Engineer: The target is a chromo shadow domain-containing protein from Steinernema hermaphroditum: MVDPSEYGVANGQILEEIVGVSGVTGELVAVVKYRSGVIEAVPTEVVRVYYPIELIAFYENHLRVAPPQAPEAPEAPAA

The starting binder is this nanobody: DVQLQASGGGSVQAGGSLRLSCVASQNLSNFVLVGWYRQVPGSQRERVALIFEERLIYAGSVEGRFTISRDNAKNSIYLQMNNLKPEDSAVYYCRAMSARSYWGQGTQVTVSS

Predicted starting complex, target first:
């Protein structure tokens, strides 16, 4: 369980963009940029509470549609 | 826990160069985002340069003059600072981020005109 109070999303910072999402640590962590210019690593479970639409839009833009028979295609973004 | 040891600060004249180093107590692959911040007294820490995967992200005021790099074998993050200006004077902190954020103790950089 992650405490959101340590992140800018819970402390008045306004999201400008999601730079990327990484799972290299074994959990999904978003790199976010705030309008203030601050950049922060924030678990996606926190981001989806404060900015669910923006997180969904990020995922949609980075979706990959697989050819028939592939169960998933995580590369090309959906337009 | 995670310890970050920053070094390499010092005094230099404008136009000079310094190289900062930060050694992590864990593999750098354990972090999503690593890099350098700086702080002058009375201000908040500001981003200088970050590494996110293969991307290098610089503050506009240092782009073209500073180069961030890392050496995973040495668990080290570096900041090469060239063409230093008096406004670059600050305490420089390395930072490593995953779900949690860790800071080094800082190293003072002083650039005299």
């Amino acid at each position: 369980m992650v405490d959101p109070s340590e992140y800018g999303v819970a402390n008045g910072q306004i999201l400008e963009e999601i730079v990327g999402v990484s799972g290299v640590t074994g959990e999904l962590v978003a790199v976010v940029k705030y309008r203030s210019g601050v950049i922060e690593a924030v678990p996606t479970e926190v981001v989806r509470v404060y900015y669910p639409i923006e997180l969904i839009a990020f995922y949609e833009n980075h979706l990959r549609v697989a050819p028939p028979q592939a169960p998933e295609a995580p590369e090309a973004p959906a337009a | 826990d995670v310890q970050l040891q920053a070094s390499g600060g010092g005094s230099v004249q404008a136009g000079g160069s310094l190289r900062l180093s930060c050694v992590a107590s864990q593999n750098l692959s354990n972090f999503v985002l690593v890099g350098w911040y700086r702080q002058v007294p009375g201000s908040q820490r500001e981003r200088v340069a970050l590494i996110f995967e293969e991307r290098l992200i610089y503050a506009g005021s240092v782009e073209g003059r500073f180069t961030i790099s890392r050496d995973n074998a040495k668990n080290s993050i570096y900041l090469q600072m060239n063409n230093l200006k008096p406004e670059d004077s600050a305490v420089y902190y390395c930072r490593a981020m995953s779900a949690r954020s860790y800071w080094g103790q800082g190293t003072q950089v002083t650039v005299s005109s």

How does it sit?

Analyst: Every structure and outcome here is computed, not measured. Numbering runs sequentially along each chain, without an antibody scheme. The nanobody covers a largely hydrophobic patch of strands. In CDR1, V32 rests on target S22 and V29, and L33 on V31, E40 and A41. In CDR2, F52 covers target V19, G20 and V31, while R55 hydrogen-bonds to the V19 backbone. Binder Y37, R47, L50 and I57 surround target I39, and A99 in CDR3 makes a backbone hydrogen bond to target Y7.

Engineer: Is F52V, replacing the ring over target V19, G20 and V31, predicted to be neutral for binding?

Analyst: No, it's detrimental, and the nanobody has no reliable placement. Valine is probably too small to cover that surface.

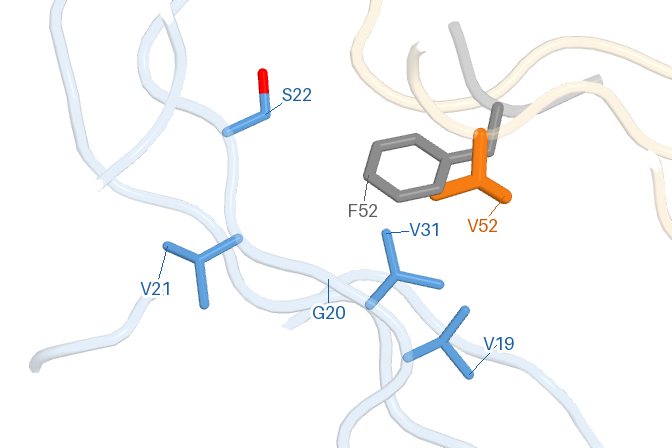
F52V near target V19, G20 and V31, with the old side chain gray, the new one orange and target residues blue. Each close-up shows one of several predicted models, with close polar atoms joined by dashes; the discussion ignores those that don't recur across predictions.

Engineer: Binder L50 leans on target I39. Does L50P leave predicted binding intact?

Analyst: No, it impairs it, and the pose becomes uncertain. Proline may both remove packing and distort the binder's strand.

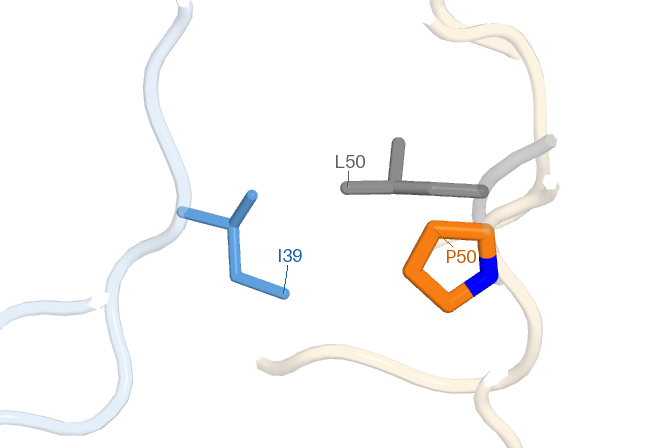
L50P beside target I39.

Engineer: F52H offers target V19, G20 and V31 a different ring. Does the modelled complex tighten or loosen?

Analyst: It loosens, with no dependable arrangement. Histidine is smaller and more polar, likely a poor match for the valines.

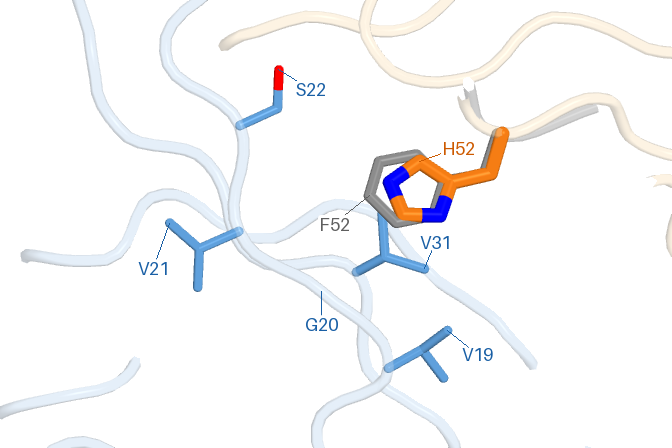
F52H near target V19, G20 and V31.

Engineer: Binder V32 touches target S22 and V29, and L33 touches target V31, E40 and A41. Is V32P+L33N expected to be neutral?

Analyst: No, it's harmful, and no clear pose emerges. Backbone strain or lost hydrophobic contact could be responsible, but this step doesn't separate the changes.

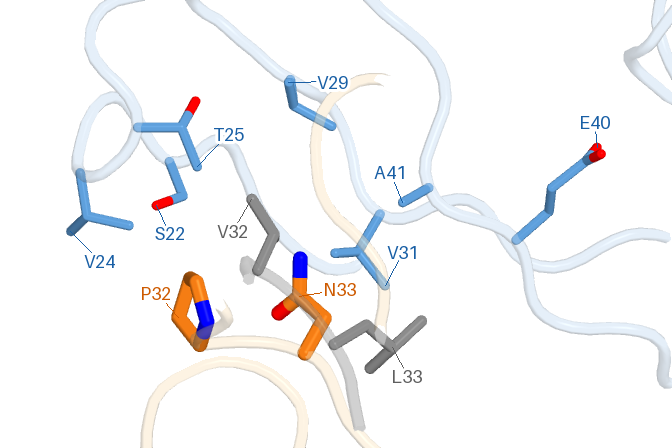
V32P+L33N overlaid on the earlier pose, with target S22, V29, V31 and A41.

Engineer: Binder S29 grazes target V24, and S98 grazes target T25, V29 and A41. Does predicted binding survive S29D+S98G?

Analyst: Yes, essentially untouched, so the baseline stays. D29 still skims target V24 and G98 only T25, consistent with peripheral contacts.

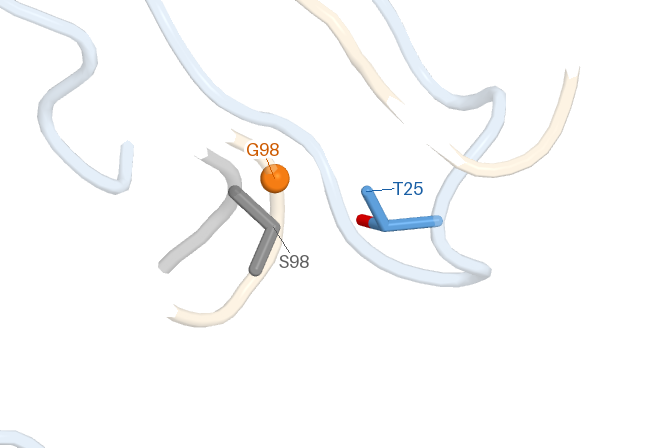
S98G beside target T25.

Engineer: V32L+F52Y enlarges the residues on target S22 and V29 and on V19, G20 and V31, respectively. Is the modelled complex tighter or looser?

Analyst: Looser, without a trustworthy pose. The longer leucine or tyrosine's hydroxyl might crowd the interface.

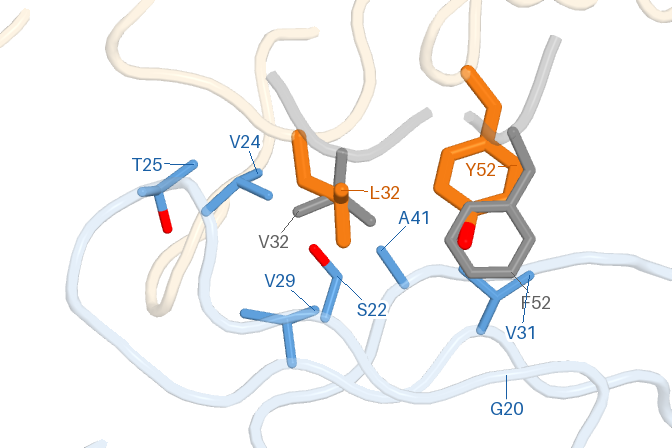
V32L+F52Y near target G20, S22, V29 and V31.

Engineer: Is S29D alone, at the fringe of target V24, neutral in the prediction?

Analyst: Yes, neutral, and it isn't kept. Aspartate makes the same glancing contact, so its charge probably stays in solvent.

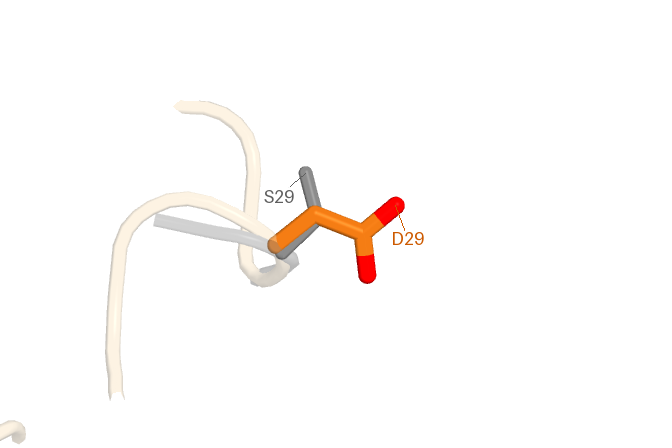
S29D, with no target residue close enough to draw.

Engineer: Binder F31 brushes target V24, and I57 sits against target I39. Does F31P+I57R preserve predicted binding?

Analyst: No, it weakens it, leaving the placement unresolved. Proline could reshape CDR1, or arginine could sit badly near target I39 and positively charged K33.

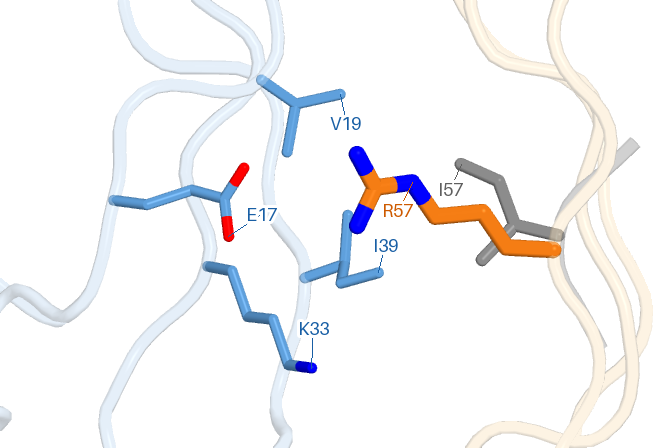
I57R overlaid on the earlier pose, with target E17, V19, K33 and I39.

Engineer: F52L keeps a hydrophobic residue where the ring meets target V19, G20 and V31. Does it tighten or loosen the computed complex?

Analyst: It loosens it, and the pose is doubtful. With valine and histidine also worse, this site seems to favor a large, flat, nonpolar face, which can lie close over a glycine.

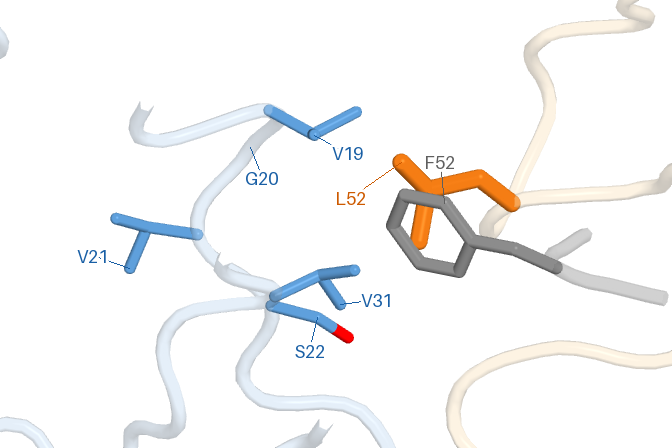
F52L near target V19, G20 and V31.

Engineer: Binder S98 only just reaches target T25, V29 and A41. Is S98L predicted to be neutral?

Analyst: No, it's detrimental, with no settled binding mode. There may be too little room for leucine.

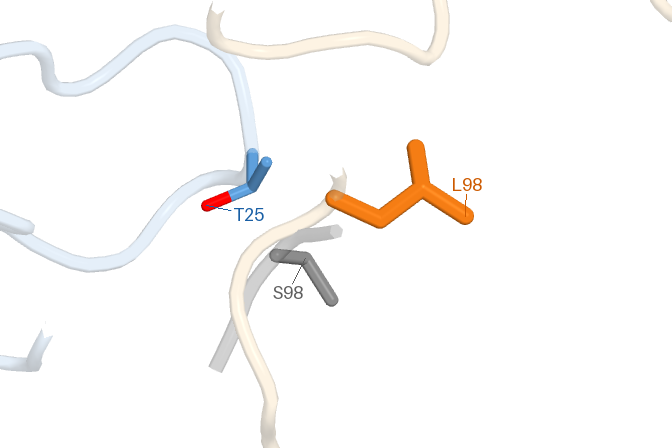
S98L beside target T25.

Engineer: Binder L33 lies against target V31, E40 and A41. Does L33F leave predicted binding intact?

Analyst: Yes, and it improves it, becoming the baseline. F33 concentrates on target V31, and binder R55 gains packing against V19. Binder V32 loses target S22, and A99 loses its bond to target Y7. The ring may fit V31 well enough to outweigh those losses.

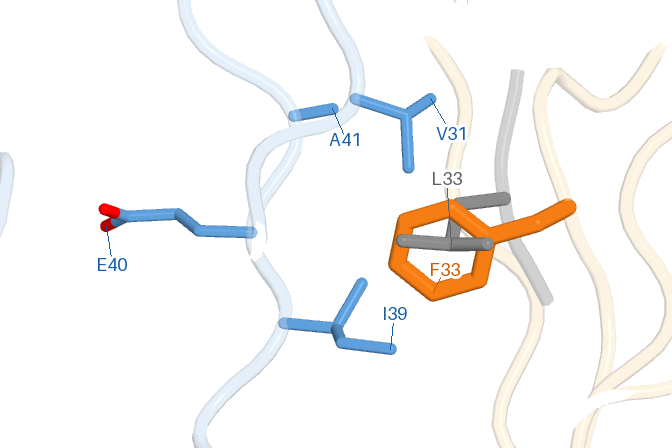
L33F near target V31, I39, E40 and A41.

Engineer: Binder R55 now both packs against target V19 and bonds to its backbone. Does R55I tighten or loosen the modelled complex?

Analyst: It loosens it greatly, and no credible pose remains. Isoleucine's side chain cannot donate that hydrogen bond, which likely matters.

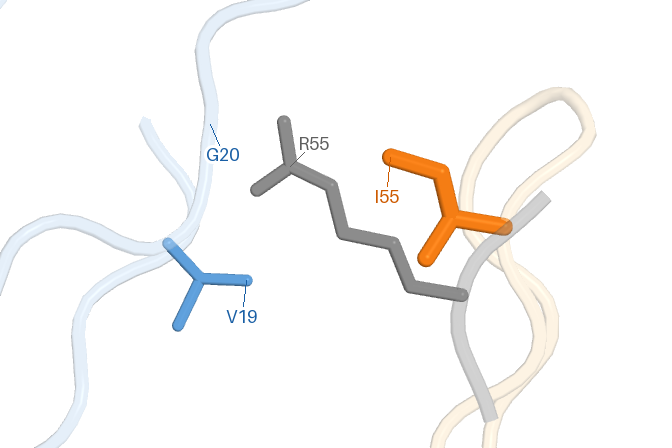
R55I beside target V19 and G20.

Engineer: Binder F33 rests on target V31, while A99 skims target T25. Is F33A+A99R neutral for predicted binding?

Analyst: No, it's detrimental. A33 has no stable contact, and binder R55 loses its V19 packing. Yet R99 packs and forms a salt bridge with target E27, and its backbone bonds to Y7. Binder V32, R95 and M97 also gain contacts with target S22, the I39 backbone and E40, respectively. Losing the ring may outweigh all this, though neither change is isolated.

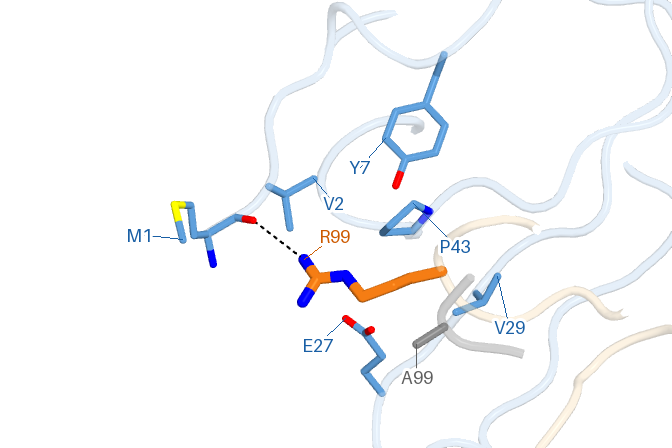
A99R near target Y7, E27 and V29.

Engineer: Binder F31 has just a light contact with target V24. Does predicted binding hold with F31L?

Analyst: No, it falls sharply, and the placement becomes unreliable. That faint contact doesn't explain it; perhaps the ring supports CDR1's shape.

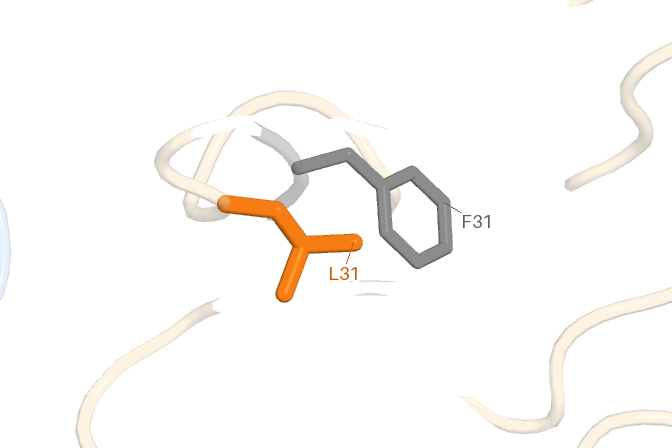
F31L, with no target residue near enough to show.

Engineer: Binder R95 scarcely reaches target I39. In the model, does R95Y tighten or loosen the complex?

Analyst: It loosens it severely, with no convincing pose. The contacts offer little explanation, though arginine might help organize neighboring binder residues.

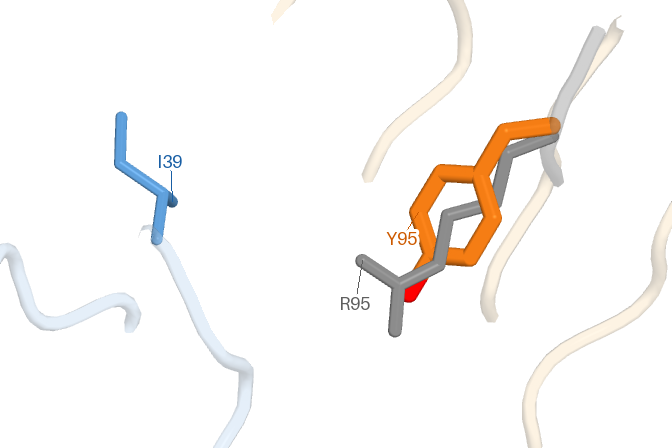
R95Y overlaid on the earlier pose, with target I39.

Engineer: Binder S98 now grazes only target T25. Is S98G alone expected to be neutral?

Analyst: No, it's strongly beneficial and joins the baseline. G98 still grazes T25, so contacts don't account for the gain. Glycine may let CDR3 adopt a more comfortable backbone shape. It was neutral alongside S29D when L33 was present, suggesting that its benefit depends on context.

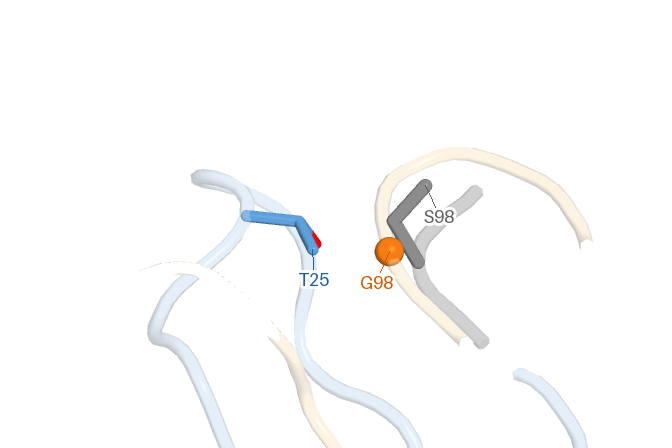
S98G beside target T25.

Engineer: Binder R55 holds target V19 by packing and a backbone bond, and R95 brushes target I39. Does R55K+R95E leave predicted binding intact?

Analyst: No, it impairs it badly. K55 keeps the bond but loses the packing, and E95 has no lasting contact. Binder R47 shifts its hydrogen bond from the backbone of target G37 to that of I39. Either lost packing or the charge reversal could contribute.

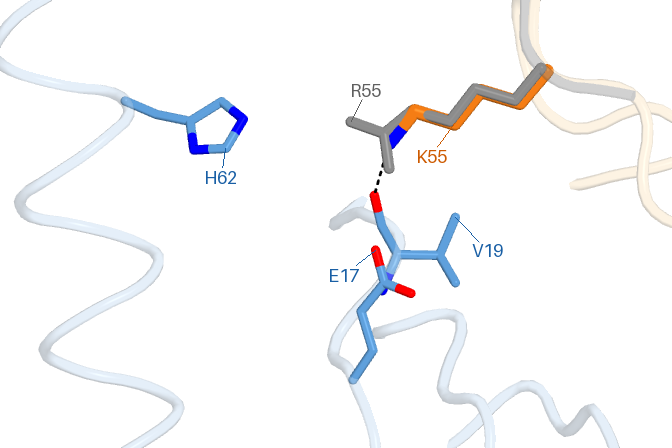
R55K near target E17, V19 and H62.

Engineer: Binder S29 skims target V24, and I57 presses on target I39. Does S29L+I57L tighten or loosen the computed complex?

Analyst: It tightens it, and both changes enter the baseline. Each leucine keeps its predecessor's contact, so the cause is unclear. A better fit around target I39 is plausible, but neither change can take sole credit.

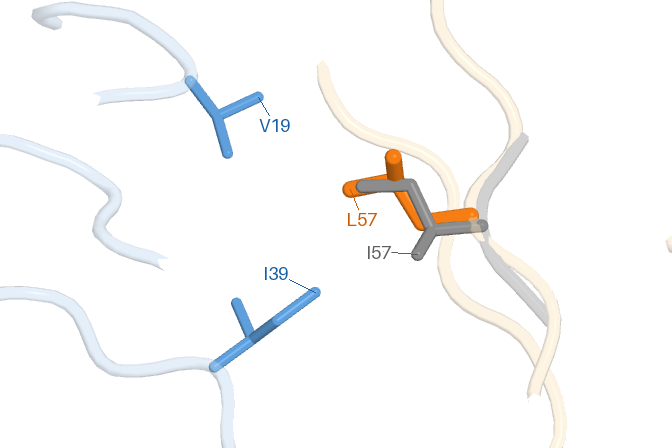
I57L near target V19 and I39.

Engineer: On this baseline, binder F31 still only brushes target V24. Is F31L predicted to be neutral here?

Analyst: No, it's strongly detrimental. L31 keeps that light touch, but binder R47 loses its bond to the target G37 backbone. A large loss in both backgrounds suggests a structural role for the ring.

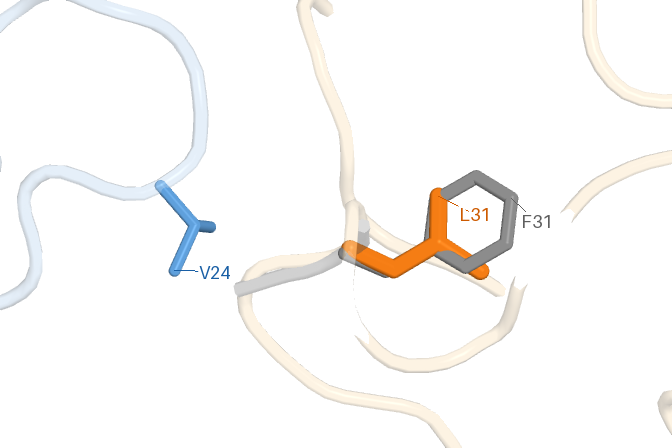
F31L beside target V24.

Engineer: Which design is best overall?

Analyst: The one carrying S29L+L33F+I57L+S98G, with a confidently modelled interface and predicted binding far better than at the start: DVQLQASGGGSVQAGGSLRLSCVASQNLLNFVFVGWYRQVPGSQRERVALIFEERLLYAGSVEGRFTISRDNAKNSIYLQMNNLKPEDSAVYYCRAMGARSYWGQGTQVTVSS

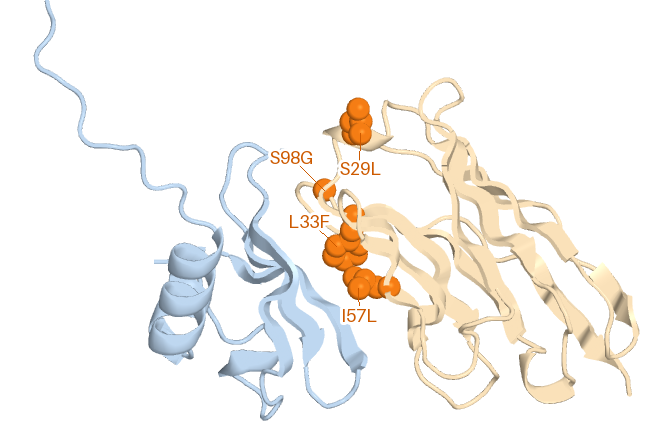
The final complex, with the target pale blue, the binder pale orange and side chains that differ from the start as orange spheres.

Engineer: What does this target want from a binder?

Analyst: The predictions favor closely fitted hydrophobic cover for its strands. Aromatic F52 lies over target V19, G20 and V31, with F33 also on V31. Aliphatic L50 and L57 meet target I39, while binder V32 and M97 cover target V29 and A41, respectively. Arginines combine packing with polar contacts: R55 lies against target V19 and forms a salt bridge with E17, and R47 rests on target I39 and bonds to the G37 backbone, despite the like charge of nearby K33.

Where contact is slight, the predictions favor keeping binder F31 and R95, with glycine at 98 alongside F33, and L29 as part of the pair with L57. They disfavor smaller or more polar residues at 52, proline at 50, isoleucine at 55 and leucine at 31 or 98. Even a residue that hardly meets the target can be costly to replace.